The target was KhpA from Myxococcia, a small bacterial RNA-binding protein of the KH family, and the stretch modelled here may be only one domain of it.

Target sequence: MNELVKTIVASIVDAPTEVRTFVVESGSTIVIELTVARDDIGKVIGRQGSMARSLRTILSNAATKLQRRSVLQIIE

The site had three parts. Helices supplied a run from Arg38 to Ile45, plus Arg53 and Arg56. Strands supplied a greasy and polar mix that included Val24, Ser26, Val31, Glu33, Val71 and Gln73. Loops supplied Gly46 to Gly49 and the chain's end, Ile75 and Glu76.

The binder was an antibody Fv, a heavy-chain and a light-chain variable domain. Its residues are counted sequentially along each chain, not by an antibody numbering scheme.

Starting binder sequence: VH: QVQLVESGGGVVQPGGSLRLSCAASGFTFSDYAMHWVRQVPGKGLEWVAIIYGKGGDTYYADSVQGRFTISRDNSKKTLFLRMNSLRAEDTAVYYCAKTLERTNFFAYWGQGTLVTVSS VL: DIQMTQSPSTLSASVGDRVTITCRASQGIFIYVAWYQQKPGKAPKLLIYKASNLHSGVPSRFSGSGSGTEFTLTITSLQPEDFATYYCQQSTELLTFGQGTKVEIK

Predicted complex (target, then binder):
Amino acid sequence: MNELVKTIVASIVDAPTEVRTFVVESGSTIVIELTVARDDIGKVIGRQGSMARSLRTILSNAATKLQRRSVLQIIE
Amino acid sequence: QVQLVESGGGVVQPGGSLRLSCAASGFTFSDYAMHWVRQVPGKGLEWVAIIYGKGGDTYYADSVQGRFTISRDNSKKTLFLRMNSLRAEDTAVYYCAKTLERTNFFAYWGQGTLVTVSS
Amino acid sequence: DIQMTQSPSTLSASVGDRVTITCRASQGIFIYVAWYQQKPGKAPKLLIYKASNLHSGVPSRFSGSGSGTEFTLTITSLQPEDFATYYCQQSTELLTFGQGTKVEIK
């Protein structure tokens, strides 16, 4: 799941080498902390949050297949 | 030392408009997202809007979407909130805020500026 | 949106008391909670971030705990300057605050 997020985000940011993901499991929840270069965070959020919402939907669907919940935390 | 100073609050009639400003200093302004958070006097806090870095994307609380516009001038290190179609429920103290490094939690706040919407 | 519900709404206490304030999230938010202190006429002040990390300059009598949906702020020996309103805040999906807990002198 973190590799999917990292791959998508790396393809849309200006500094793909600054993309970091950190995965934490808490009970039935998978938490993914996403960090990007400061100048790229707007690209990850997208206009009116559209990109972040899309990323969260993709992760939610993938986690549901595993009978888990997901949390995507985008770090400023 | 991070400093945030709001201005532009005042009394306005329902349906009116107002523009708030926030002067920022003590950090590289263009590197950081900036927020507006409001508080009805004697009541709780409500996040209003965010604007990301250089010419960055914006996001709004549902309660203000389509009526408020957050913007910034990085050369002047100034954050703005243009408020249109104001309603009585928009009456609040408006704070300019910045998060703690590497978090989404507000470590830095201005003193606030009061907006009163009344006839 | 993720709703944050604090309890109690108001709390009467004496100097030296141990005070506990609870915040419940409507969905699991792991540890992405902060606690703020606010005195009348002042902006909120960050006390705790990521559930349990003490912000710089905050006295050690303040502590936070919890993960998932239930979080607590504890003051182990209430001081005169601690009479204030306290807010929790989540940062997982948008940013929402609890309704506040006013700590008053008994």

Every structure and every binding effect described here was computed; nothing was measured. The model could not settle on a placement for the starting antibody.

The first mutant changed Glu101 in CDR-H3. Taken alone, the heavy-chain E101L variant was predicted to bind the target less tightly than the parent sequence, so the parent stayed as it was. Neither version had a settled placement, so contacts cannot explain the result. Losing a negative charge near a site with several arginines is one possible reason.

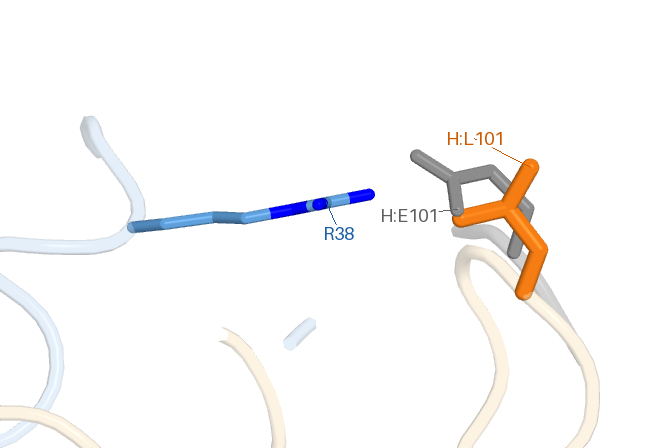
Close-up of heavy-chain E101L near the target's Arg38, with the old side chain in gray, the new one in orange and the target residue in blue. The close-ups each come from a single predicted structure, whose polar contacts are dashed; some don't hold up in repeat predictions, and the text doesn't count them.

The next edit was in CDR-H2. Predicted binding of the target after heavy-chain Y59N improved, and the edit was carried forward. Asn59 now packed against the target's Gln48, a reasonable pairing of two polar side chains. Because Tyr59 had no settled contacts to compare with, the gain itself remained unexplained.

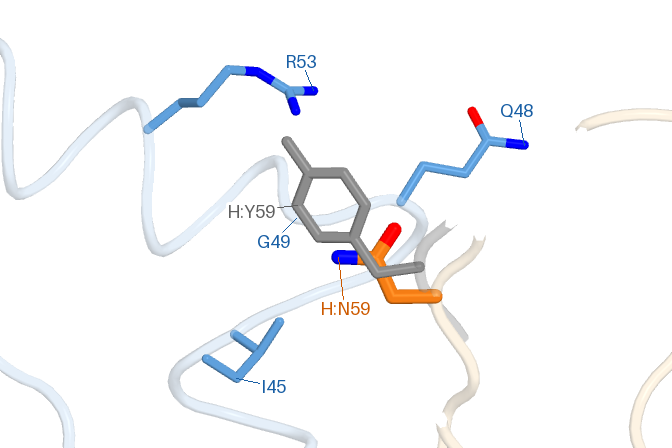
Close-up of heavy-chain Y59N with the target's Ile45, Gln48, Gly49 and Arg53.

What was modeled in this case was heavy-chain H35F, in CDR-H1, and it appeared to impair binding to the target. The edit was dropped. His35 had hydrogen-bonded to the target's Glu76, whereas Phe35 left the model without a settled placement. Phenylalanine's side chain cannot hydrogen-bond, which probably made it a poor partner for a charged glutamate.

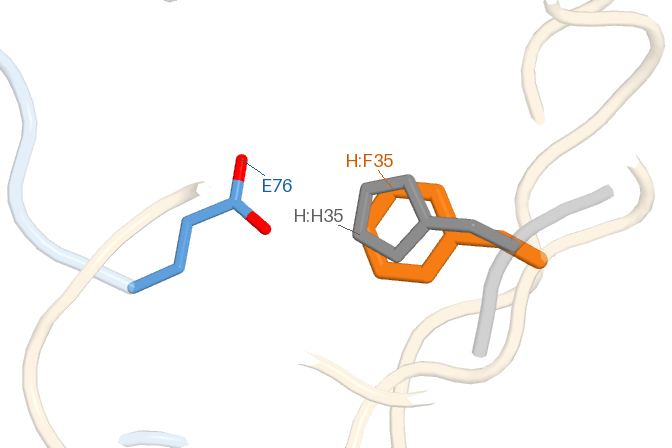
Close-up of heavy-chain H35F with the target's Glu76.

Here is what light-chain F30Y, in CDR-L1, did to this binder: its predicted affinity stayed about the same. The parent sequence was kept. Phe30 and Tyr30 both packed against the target's Val24, Ser26 and Val31, so the shared aromatic ring probably mattered more here than the added hydroxyl.

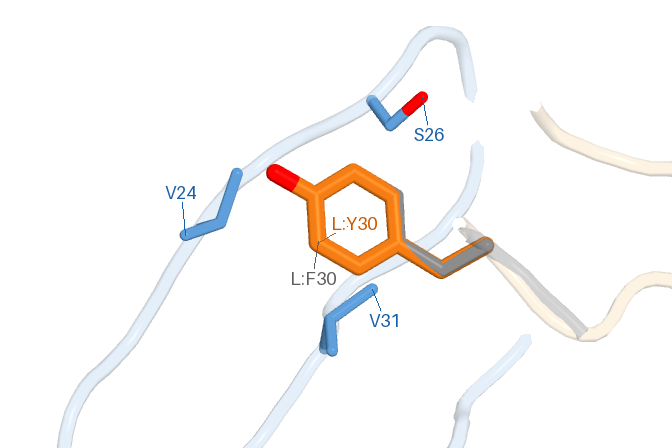
Close-up of light-chain F30Y with the target's Val24, Ser26 and Val31.

The heavy-chain Y32W + light-chain Y32H mutant, with one edit in CDR-H1 and one in CDR-L1, was predicted to bind the target far less avidly than the parent sequence, and was dropped. Heavy-chain Tyr32 had packed on and hydrogen-bonded to the target's Arg38. Light-chain Tyr32 had covered Val31, Glu33, Val71 and Gln73, with a hydrogen bond to Glu33. Neither replacement had a settled placement. Histidine is smaller and more polar than tyrosine, so lost cover on the light-chain side may have contributed, but the pair does not show how much each edit cost.

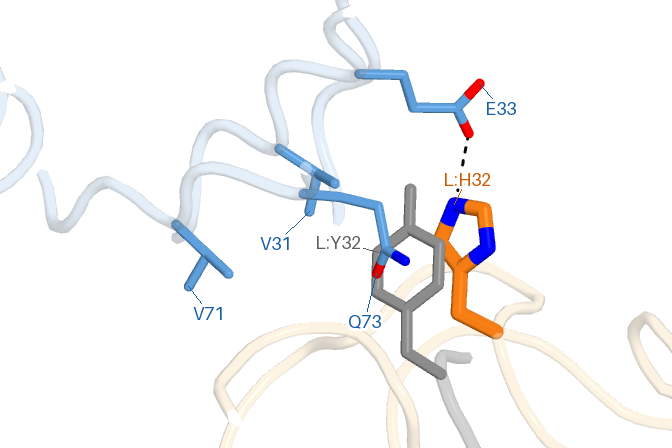
Close-up of light-chain Y32H with the target's Val31, Glu33, Val71 and Gln73.

Tyr52 in CDR-H2 came next. Taken alone, the heavy-chain Y52W variant was predicted to bind the target less tightly than the parent sequence, which therefore stood. Tyr52 had packed against the target's Ile41, Gly42 and Ile45; with Trp52 the placement was no longer settled. The bulkier tryptophan may simply not have fitted.

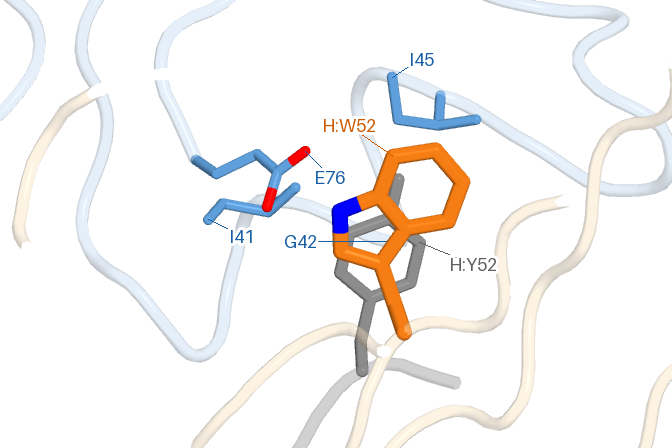
Close-up of heavy-chain Y52W with the target's Ile41, Gly42, Ile45 and Glu76.

Predicted binding of the target after heavy-chain D57V, also in CDR-H2, improved, and the edit joined the parent sequence. Asp57 had touched only the target's Gly42, while Val57 reached both Gly42 and Ile45, although the binder's Tyr52 lost its own contact with Gly42. An uncharged, greasy side chain probably suited Ile45 better than a charged one.

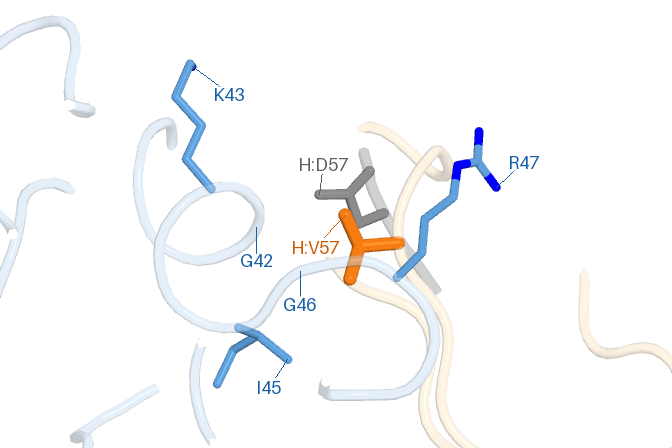
Close-up of heavy-chain D57V with the target's Gly42, Lys43, Ile45, Gly46 and Arg47.

What was modeled in this case was heavy-chain N59Y, which restored the original tyrosine, and it appeared to leave binding to the target about unchanged. Asn59 was kept. Tyr59 packed on Gly49 as well as Gln48, but the light chain's Lys50 lost its salt bridge with the target's Glu33. Gains and losses of this kind may have cancelled out.

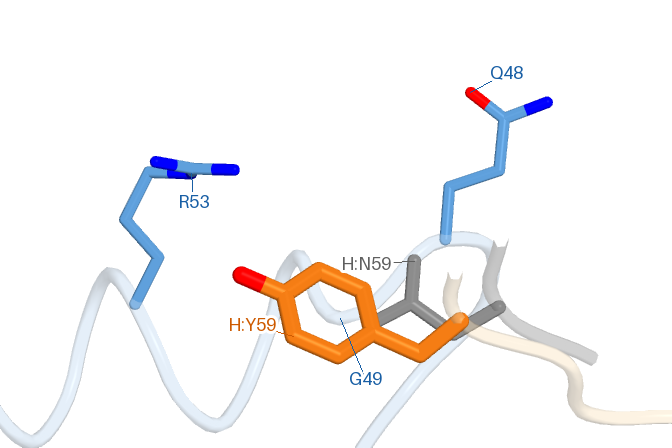
Close-up of heavy-chain N59Y with the target's Gln48, Gly49 and Arg53.

Here is what heavy-chain H35R + N59Y + R102G, spanning all three heavy-chain CDRs, did to this binder: it raised the predicted affinity. All three edits were carried forward. Arg35 formed a salt bridge with the target's Glu76 where His35 had made a hydrogen bond, and opposite charges are a plausible source of gain. Tyr59 again packed on Gln48 and Gly49. Residue 102 had only marginal contact with the target before and after. N59Y had been about neutral by itself, but nothing separated H35R from R102G.

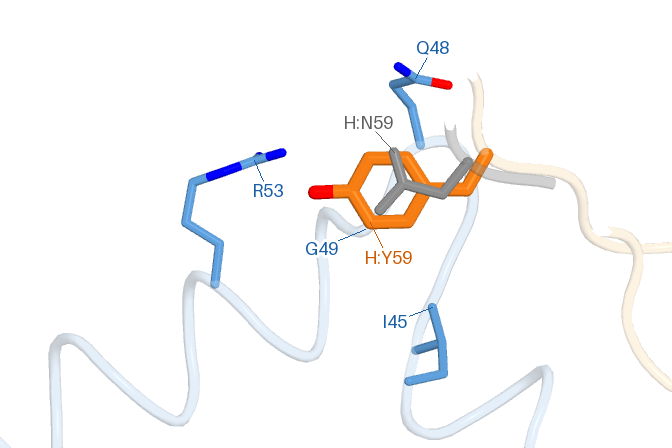
Close-up of heavy-chain N59Y, from the triple mutant, with the target's Ile45, Gln48, Gly49 and Arg53.

The heavy-chain F106L + light-chain F30Y mutant, with edits in CDR-H3 and CDR-L1, was predicted to bind the target more avidly than the parent sequence, and both edits were kept. The contacts do not say why. Residue 106 had no steady contact with the target in either form, and Tyr30 packed on the same Val24, Ser26 and Val31 as Phe30. F30Y had been about neutral alone on an earlier parent, which hints at F106L without proving it.

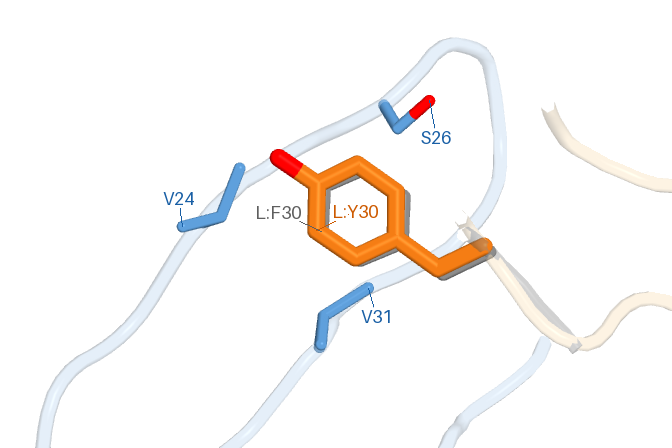
Close-up of light-chain F30Y, from the double mutant, with the target's Val24, Ser26 and Val31.

Position 57 was then revisited. Taken alone, the heavy-chain V57A variant was predicted to bind the target less tightly than the parent sequence, and Val57 was retained. Valine had packed on the target's Gly42 and Gly46, while alanine reached only Gly42, probably because it is smaller.

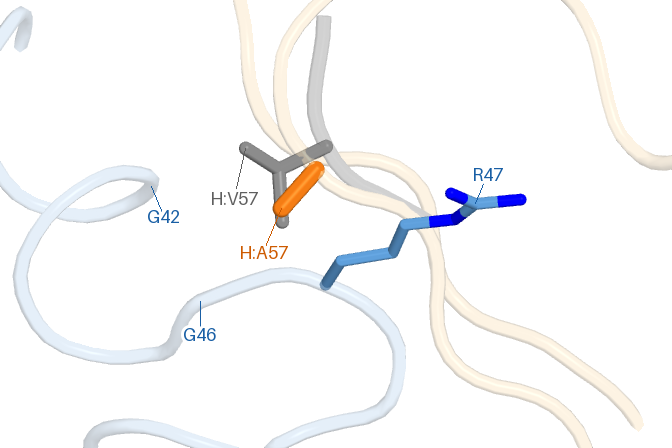
Close-up of heavy-chain V57A with the target's Gly42, Gly46 and Arg47.

Predicted binding of the target after heavy-chain Y59V + light-chain Y30D deteriorated badly, and neither edit was kept. Val59 held on to Gln48 but lost Gly49. Asp30 packed only on Val24, though its backbone hydrogen-bonded to Ser26. A charged aspartate beside the target's valines was probably unfavorable, but the two edits cannot be judged separately.

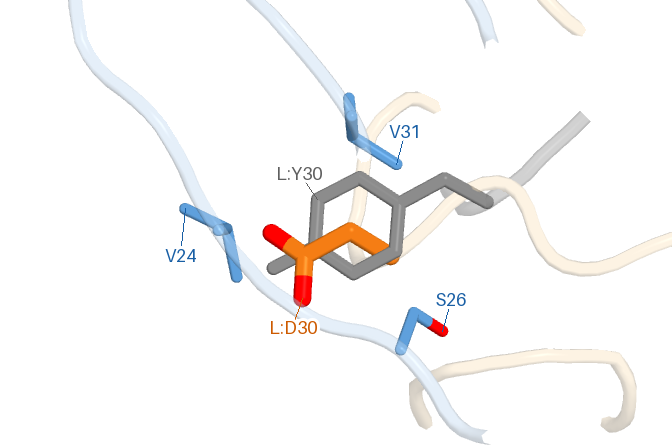
Close-up of light-chain Y30D with the target's Val24, Ser26 and Val31.

What was modeled in this case was heavy-chain Y52D + light-chain Y30F, and it appeared to impair binding to the target severely. The parent sequence stood. Asp52 kept Gly42 but lost Ile41 and Ile45, and Phe30 kept only Val24. Salt bridges from heavy-chain Lys54 to the target's Asp39 and from light-chain Lys50 to Glu33 also vanished. A small, charged aspartate was probably a poor match for two isoleucines, though the edits were not tested apart on this parent.

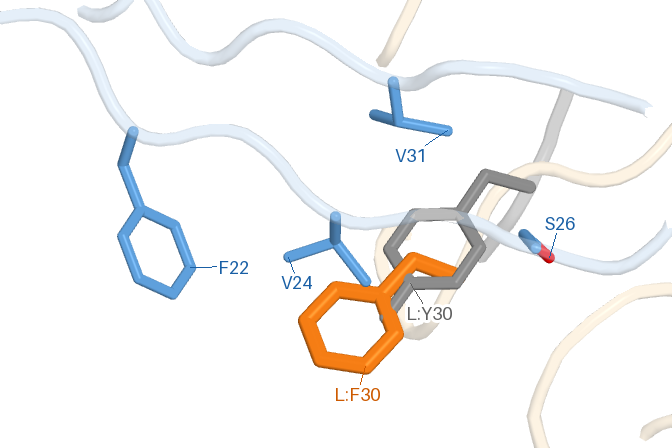
Close-up of light-chain Y30F with the target's Phe22, Val24, Ser26 and Val31.

Here is what heavy-chain V57K did to this binder: it lowered the predicted affinity by a large margin, and was dropped. Lys57 still packed on the target's Gly42 but lost Gly46, and the neighboring Tyr52 lost its contact with Gly42. A new hydrogen bond from heavy-chain Gln65 to Gln48 did not make up for this. A charged side chain probably fitted poorly where a greasy one had packed.

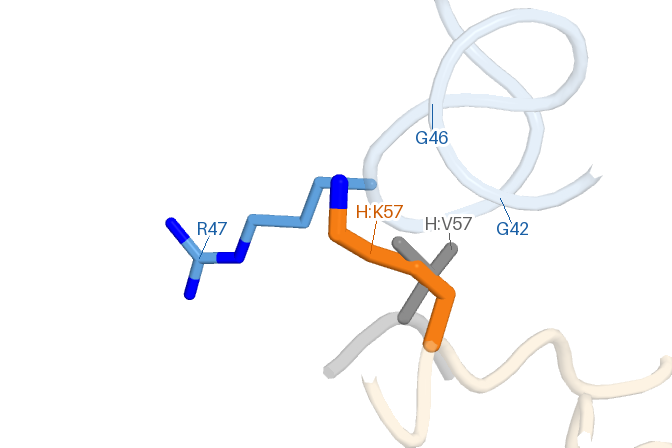
Close-up of heavy-chain V57K with the target's Gly42, Gly46 and Arg47.

The heavy-chain Y32F mutant, in CDR-H1, was predicted to bind the target about as well as the parent sequence, which was left unchanged. Phe32 gave up the hydrogen bond to the target's Arg38 but still packed against it, so the ring probably counted for more than the hydroxyl.

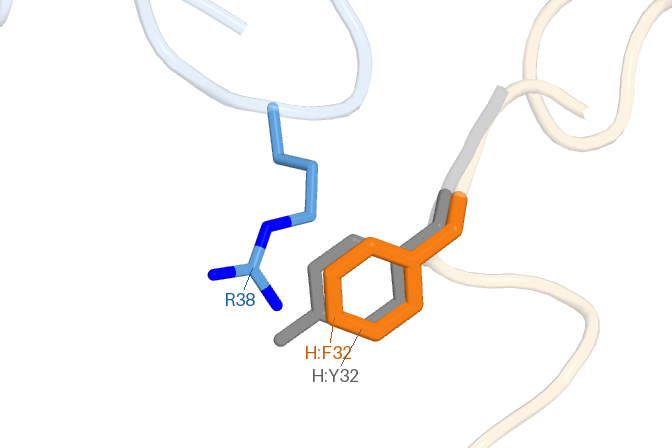
Close-up of heavy-chain Y32F with the target's Arg38.

Tested together, the heavy-chain Y52R + N104V edits, in CDR-H2 and CDR-H3, were predicted to make the antibody bind the target far less tightly than the parent sequence, and were dropped. Asn104 had packed on Glu76 and hydrogen-bonded to the backbone of Ile74 and Glu76. In the mutant the whole antibody sat differently: Arg52 formed a salt bridge with the target's Glu25, and Val104 packed on Val31. Arginine's charge may have favored that glutamate over the isoleucines, but the blame cannot be divided.

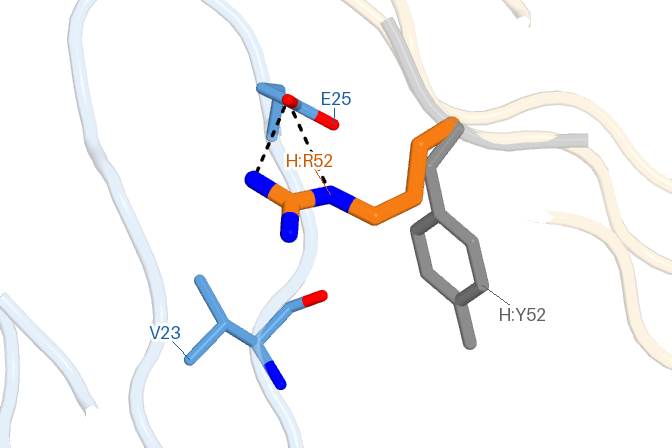
Close-up of heavy-chain Y52R with the target's Val23 and Glu25, the old binder laid onto the new pose.

Predicted binding of the target after heavy-chain Y52R + light-chain Y32A also deteriorated greatly, and the parent sequence was kept. Neither new residue had a settled placement, so the contacts of both tyrosines were lost from view. Alanine is too small to replace a tyrosine's cover, which may explain part of the loss.

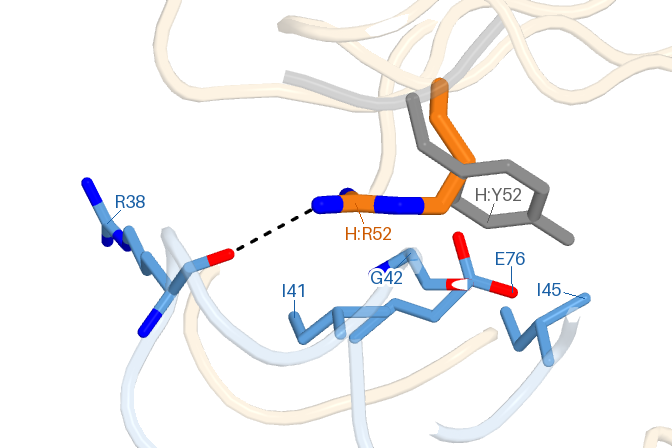
Close-up of heavy-chain Y52R with the target's Arg38, Ile41, Gly42, Ile45 and Glu76.

The best design overall was therefore the parent sequence established by F106L + light-chain F30Y. It differed from the start by heavy-chain H35R, D57V, R102G and F106L and light-chain F30Y, with heavy-chain position 59 back to tyrosine. It was predicted to bind far better than the starting antibody, and its modelled placement was confident.

Final binder sequence: VH: QVQLVESGGGVVQPGGSLRLSCAASGFTFSDYAMRWVRQVPGKGLEWVAIIYGKGGVTYYADSVQGRFTISRDNSKKTLFLRMNSLRAEDTAVYYCAKTLEGTNFLAYWGQGTLVTVSS VL: DIQMTQSPSTLSASVGDRVTITCRASQGIYIYVAWYQQKPGKAPKLLIYKASNLHSGVPSRFSGSGSGTEFTLTITSLQPEDFATYYCQQSTELLTFGQGTKVEIK

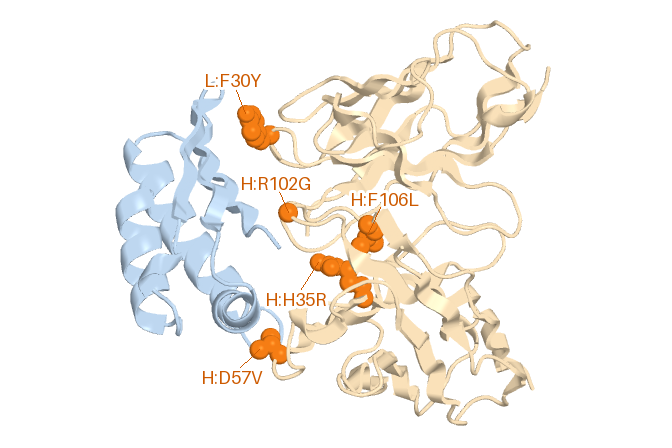
The whole final complex, with the target in pale blue, the binder in pale orange and the side chains that differ from the start as orange spheres.

For this target, the predictions favored a greasy, well-fitted contact with the helix and loop around Ile41, Gly42, Ile45 and Gly46. Heavy-chain position 52 wanted tyrosine: tryptophan was worse alone, and aspartate and arginine appeared only in pairs that did far worse. Position 57 wanted valine, with alanine, aspartate and lysine all less favorable. At position 59, asparagine first beat tyrosine but later came out level with it.

Charge was favored where it met its opposite. In the final model, heavy-chain Arg35 paired with the target's Glu76, Glu101 with Arg38, Lys54 with Asp39, and light-chain Lys50 with Glu33. Phenylalanine at 35 and leucine at 101 both counted against binding, while the benefit of Arg35 was seen only alongside other edits. Heavy-chain position 32 needed an aromatic ring against Arg38, and tyrosine and phenylalanine served about equally.

On the light chain, an aromatic residue at 30 suited Val24 and Val31, and Tyr32 covered the strands beside Glu33. Aspartate at 30, and histidine or alanine at 32, are best avoided, though each was tested only with a second edit. The same doubt applies to replacing heavy-chain Asn104. Above all, the predictions advise against putting a charge beside the isoleucines or trimming the side chains that cover them.